User: Which surface of the target does this binder cover? The target is Dnaj1p from Eucarida, possibly just one domain of it.

Target sequence: MTLYEVLGVSQDASESEIRKQYQELAKKYHPDKSSVEGAQEKFLKVTEAYNVLGDAQKRKEYDDQLKREKLYQEFPVSEELFLEDLERDRKEGVYLHTCRCGGRYILAAQDARNSTEKEVIVACNNCSLSILVLLNCDENT

Starting binder: DEDDEIEELIKQFEDLIEEMKAEGLPPEIIEFAEILLSIFLRFIRDADDDDDDDDKKDNLEDAKEFAEFQIRRLQRLAQRQRAAQ

Reply: It covers two helical stretches and the loop between them. The binder's helix 2 lies across target F43, L44, T47, Y50 and Y22, while helix 3 runs past target A26 and K27 to the H30–P31–D32 loop. Both chains have an F43, so I specify which. All structures and binding effects here are computed estimates, untested by experiment. Each step mutates the binder and is compared with the baseline, the best design so far.

User: The first step is I39→Q. This helix 2 isoleucine rests against target Y22 and Y50. Is the variant worth synthesizing for tighter binding?

Reply: No, it is predicted to bind far worse, and no reliable pose emerges. A polar amide probably suits those aromatic rings less well than a hydrophobic side chain. The baseline stays.

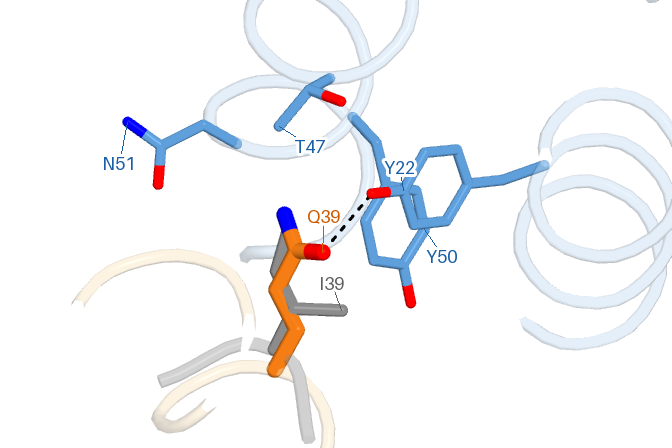
Close-up of I39→Q with target Y22, T47, Y50 and N51, showing the old side chain in gray, the new one in orange and target residues in blue. Only one of the repeated predictions is pictured each time, with dashes for its possible hydrogen bonds; the text follows the consensus of the predictions, so the two can differ.

User: D46, also in helix 2, only grazes target R19. Does D46→L weaken predicted binding?

Reply: No, it is essentially unchanged. Leucine merely brushes target E15, R19 and Y50, apparently burying too little surface to help. D46 remains.

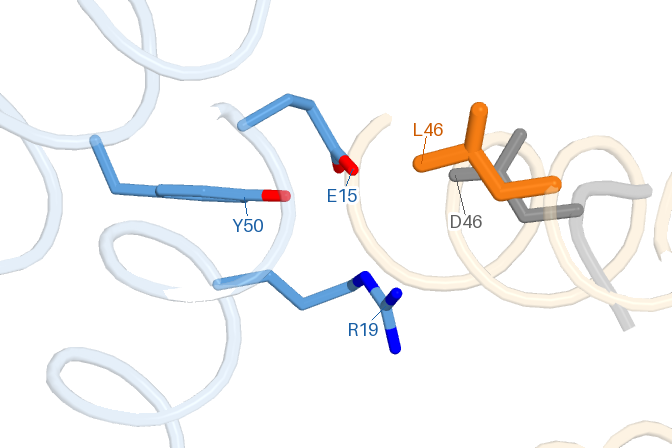
Close-up of D46→L with target E15, R19 and Y50.

User: Binder F43 lies against target R19, Y22, Q23 and Y50, and helix 3's F66 against Y22 and A26. Tighter or looser after F43→L with F66→W?

Reply: Much looser in the prediction, with no trustworthy pose. Leucine may underfill its site, or tryptophan may crowd its own, but the pair cannot be separated. Both are dropped.

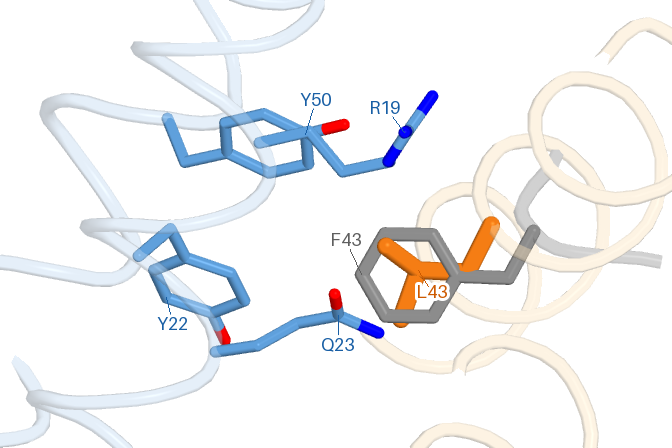
Close-up of F43→L with target R19, Y22, Q23 and Y50.

User: In helix 3, E65 and R72 form salt bridges with target K27 and D32, respectively. Is E65→D plus R72→Y worth making?

Reply: Probably not; modeled binding looks unchanged. The shorter D65 loses steady contact, while Y72 lies along target H30, P31 and D32 and hydrogen-bonds to D32. A loss and a gain may cancel. The baseline stands.

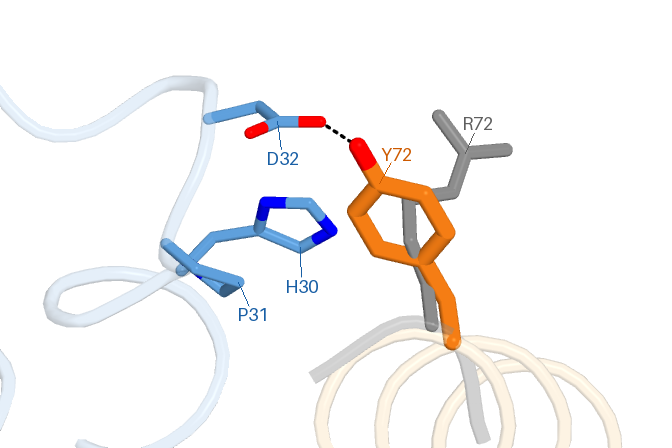
Close-up of R72→Y with target H30, P31 and D32.

User: N59 just skims target R19, and L77 has no lasting contact. Do N59→D and L77→M, both in helix 3, make a weaker binder?

Reply: No, a stronger one by prediction, and both enter the baseline. D59 still only skims R19, and M77 brushes target Q40, so contacts explain little. A negative charge near target R19 and K20 may help, but neither mutation is isolated.

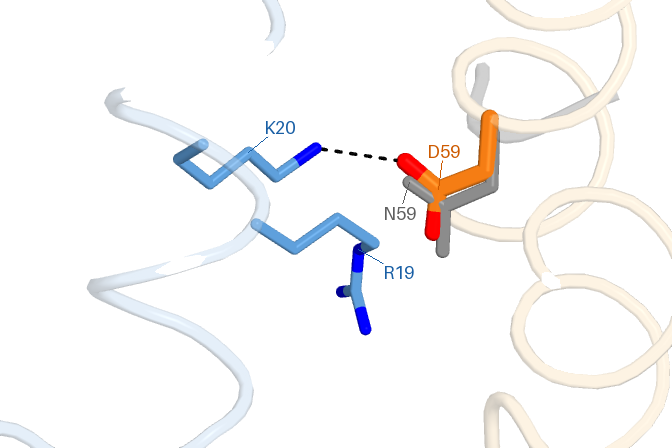
Close-up of N59→D with target R19 and K20.

User: Helix 3's D62 pairs with target K27, and R72 with D32. Tighter or looser after D62→W and R72→M?

Reply: Neither, really, according to the models. W62 settles against target Q23 and M72 against D32. New packing may offset the lost salt bridges. Neither mutation is kept.

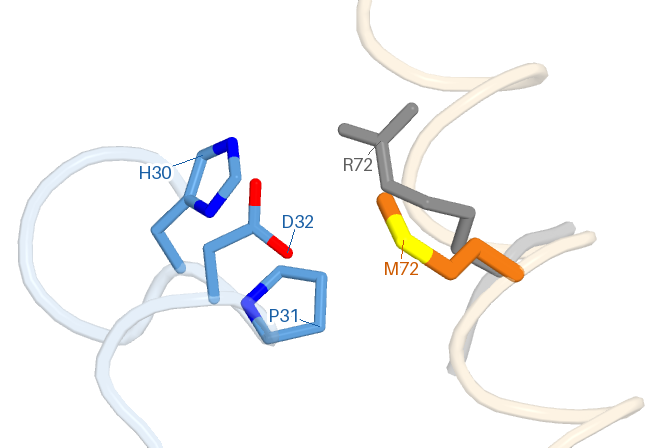
Close-up of R72→M with target H30, P31 and D32.

User: In helix 2, F32 covers target F43, L44 and T47, while R42 lies against G54 and bridges to D55. Should I synthesize F32→M with R42→N?

Reply: No, binding is expected to be far worse, so the baseline holds. M32 retains only target L44, and N42 makes no consistent contact. Losing the broad ring, arginine's reach and charge, or both could be responsible.

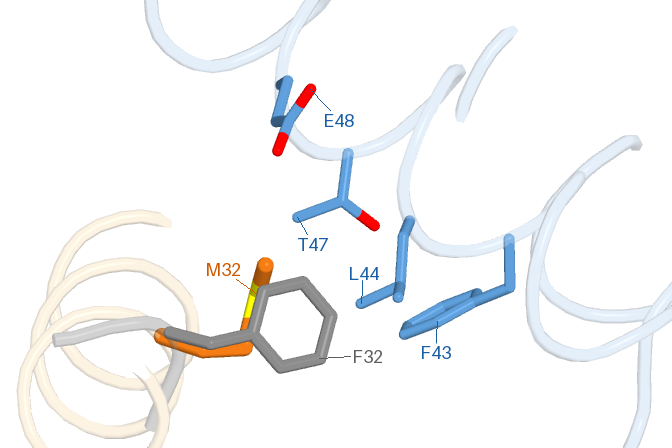
Close-up of F32→M with target F43, L44, T47 and E48.

User: Helix 2's I35 touches target N51. Helix 3's R76 hydrogen-bonds to the P31 backbone and pairs with D32. Do I35→F and R76→G weaken binding?

Reply: Yes, greatly, in the prediction, and both are discarded. F35 reaches target T47 as well as N51, but binder F32 loses T47, and G76 lets go of the loop. Salt bridges gained elsewhere do not compensate. The ring may crowd its neighbor, and glycine both removes a charge and tends to destabilize helices.

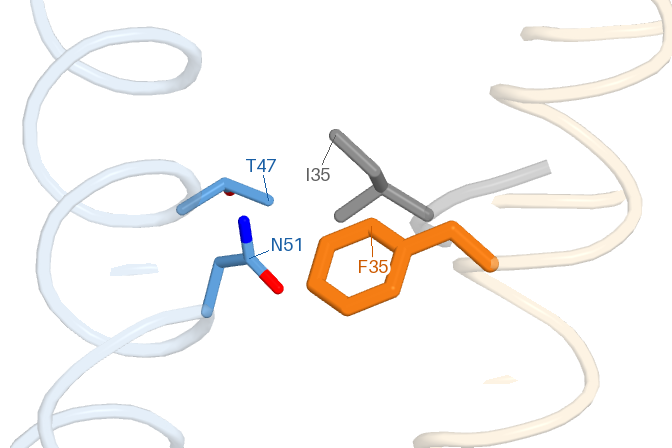
Close-up of I35→F with target T47 and N51.

User: Take I35 again, still against target N51. Tighter or looser after I35→L alone?

Reply: Tighter, the models predict, and L35 joins the baseline. Leucine touches both T47 and N51. Binder D59 and E65 gain salt bridges to target R19 and K27, although R76 loses its backbone hydrogen bond. Leucine probably fits here without phenylalanine's bulk, and it favors helices more than isoleucine does.

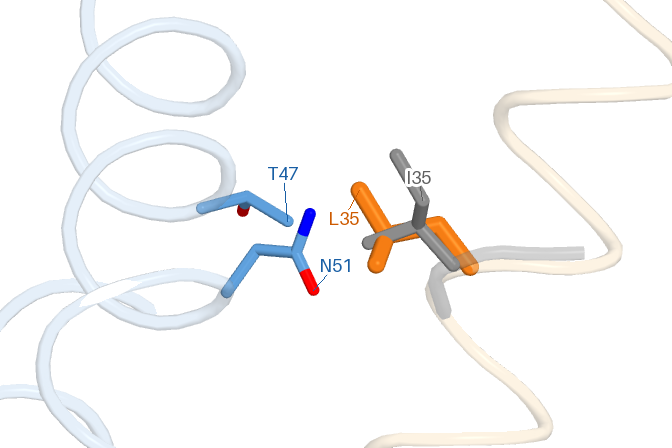
Close-up of I35→L with target T47 and N51.

User: E65 now bridges to target K27. Is E65→D by itself worth synthesizing?

Reply: No, it probably binds worse. Aspartate keeps the charge but, being shorter, scarcely reaches K27 in the model. Its earlier pairing with R72→Y may have masked this cost, though that baseline differed. E65 stays.

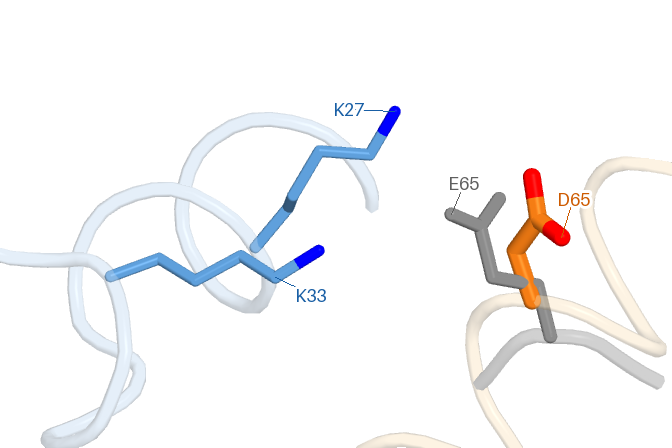
Close-up of E65→D with target K27 and K33.

User: Binder F43 contacts target R19, Y22, Q23 and Y50, and D59 pairs with R19. Does F43→N with D59→E make a weaker binder?

Reply: Yes, far weaker by prediction, with no dependable pose. I suspect the lost ring, since glutamate preserves the charge at 59, but that is not isolated. The baseline is unchanged.

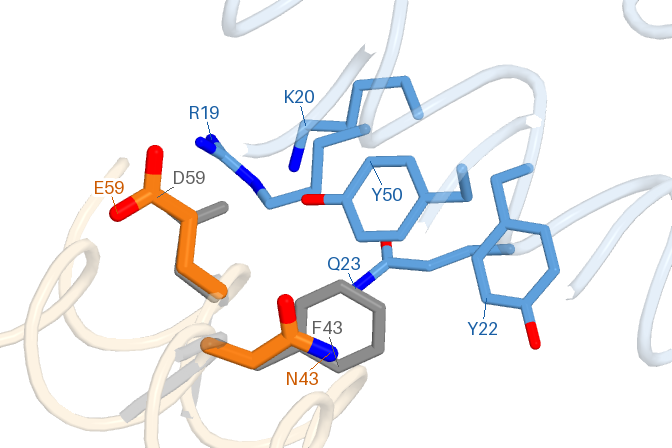
F43→N and D59→E, with the variant laid onto the earlier design's pose, beside target R19, K20, Y22, Q23 and Y50.

User: In helix 3, F69 lies against target K27, H30 and K33, with a backbone hydrogen bond to H30. R80 has no stable contact. Tighter or looser after F69→I and R80→Q?

Reply: Predicted tighter, and both are carried forward. I69 keeps only its packing against K27 and H30, and Q80 stays clear of the target. The contacts do not explain the gain, and either mutation could supply it.

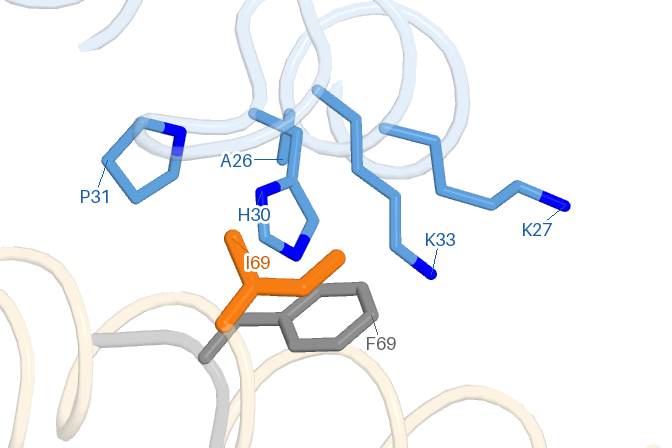
Close-up of F69→I with target A26, K27, H30, P31 and K33.

User: I39 still sits against target Y22 and Y50. Is I39→Y worth making?

Reply: Probably not; computed binding is about the same. Tyrosine keeps both contacts and hydrogen-bonds to target N51, while binder L35 loses T47. Its ring plausibly preserves the nonpolar surface that glutamine lacks. I39 remains.

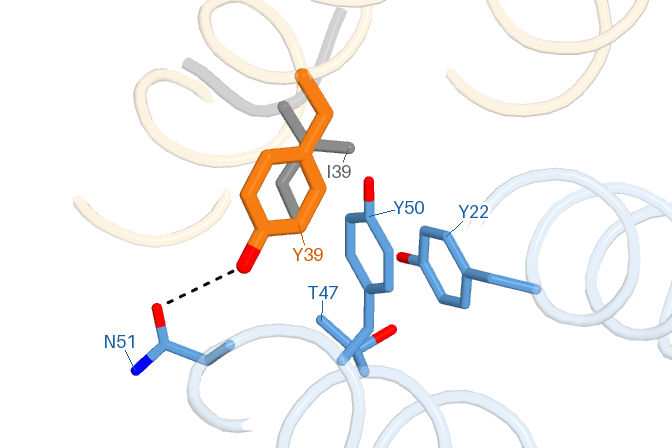
Close-up of I39→Y with target Y22, T47, Y50 and N51.

User: Next, I39→Q at those same tyrosines comes with R73→I. Helix 3's R73 hydrogen-bonds to the target's Y29 backbone and lies against its P31 and F43. Is the binder weaker?

Reply: Yes, it is modeled as much weaker, and neither is kept. Q39 contacts both tyrosines and hydrogen-bonds to Y22. I73 keeps the packing but loses the hydrogen bond, and binder R76 loses its bridge to target D32. Since I39→Q alone is already costly, R73→I's share is unclear.

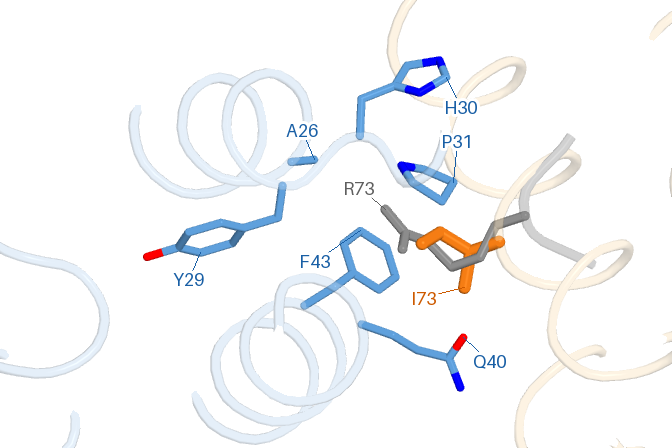
Close-up of R73→I with target A26, Y29, H30, P31, Q40 and F43.

User: Q80 makes no steady contact. Tighter or looser after Q80→V?

Reply: Neither, in the prediction. Valine makes none either, so this position probably lies outside the interface. Q80 stays.

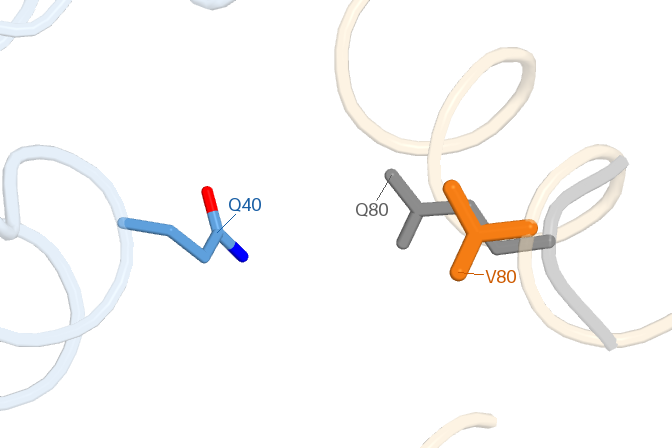
Close-up of Q80→V with target Q40.

User: Helix 2's L36 touches target F43, and R73 holds the target's Y29 backbone, P31 and F43. Is L36→T with R73→I worth synthesizing?

Reply: No, predicted binding is far worse, and the baseline stays. T36 leaves target F43 and only grazes T47, while I73 again cannot make the hydrogen bond. Reduced hydrophobic cover and the lost polar anchor are both plausible causes.

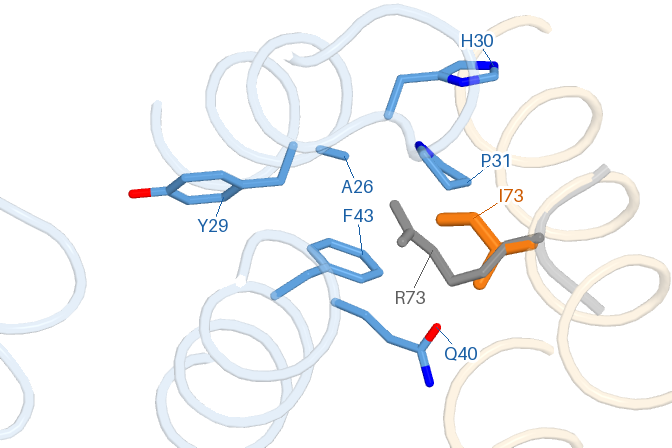
Close-up of R73→I with target A26, Y29, H30, P31, Q40 and F43.

User: R42 hydrogen-bonds to the target's G54 backbone, and binder F43 sits among target R19, Y22, Q23 and Y50. Do R42→Y and F43→Q weaken binding?

Reply: Yes, by a large predicted margin, so both are dropped. The binder adopts a different pose, with Y42 against target P31 and Q43 without a steady partner. Removing neighboring anchors probably leaves helix 2 poorly located.

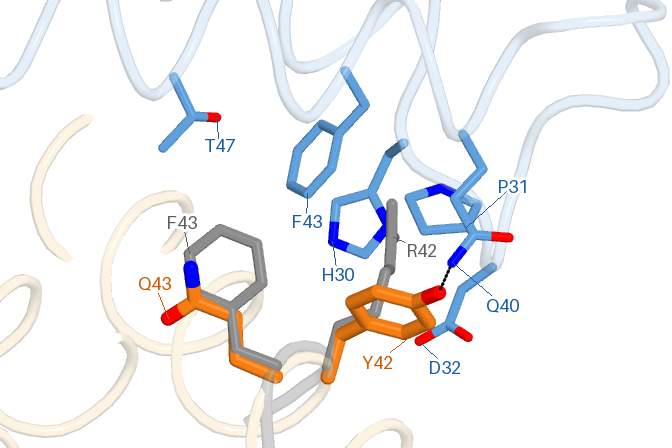
R42→Y and F43→Q, with the old binder laid onto the new pose, beside target H30, P31, D32, Q40, F43 and T47.

User: Which design is best overall?

Reply: The one carrying I35→L, N59→D, F69→I, L77→M and R80→Q. It is predicted to bind far better than the start, with a confidently modeled interface.

Final binder: DEDDEIEELIKQFEDLIEEMKAEGLPPEIIEFAELLLSIFLRFIRDADDDDDDDDKKDDLEDAKEFAEIQIRRLQRMAQQQRAAQ

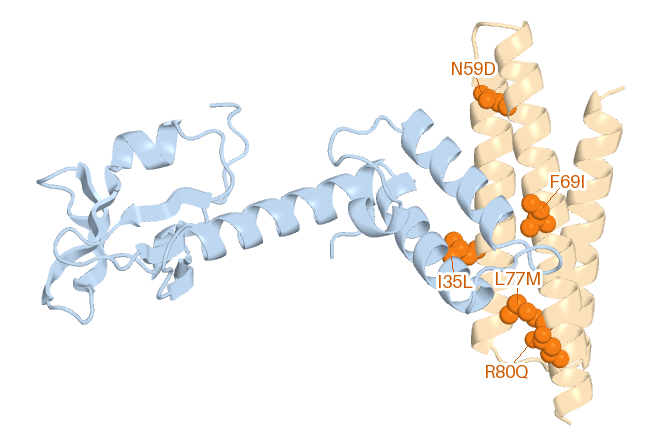
The whole final complex, with the target pale blue, the binder pale orange and side chains that differ from the start as orange spheres.

User: What does this target want from a binder?

Reply: The predictions favor a hydrophobic center. Binder F32 and L36 cover target F43, leucine at 35 meets T47 and N51, and isoleucine or tyrosine at 39 lies against Y22 and Y50. Binder F43 and F66 both contact target Y22, with I69 beside K27 and H30.

Around that center, they favor complementary charges with enough reach: binder D46 and D59 near target R19, glutamate at 65 near K27, and R76 at D32. Binder R42 and R73 hydrogen-bond to the target backbone at G54 and Y29. Positions 46, 62, 72 and 80 appear more tolerant.

The clearest things to avoid are glutamine at 39 and aspartate at 65. Every variant replacing binder F32, L36, R42, F43, F66, R73 or R76 is also predicted to bind far worse, but each carries a second mutation, so the case for keeping any one of them is less certain.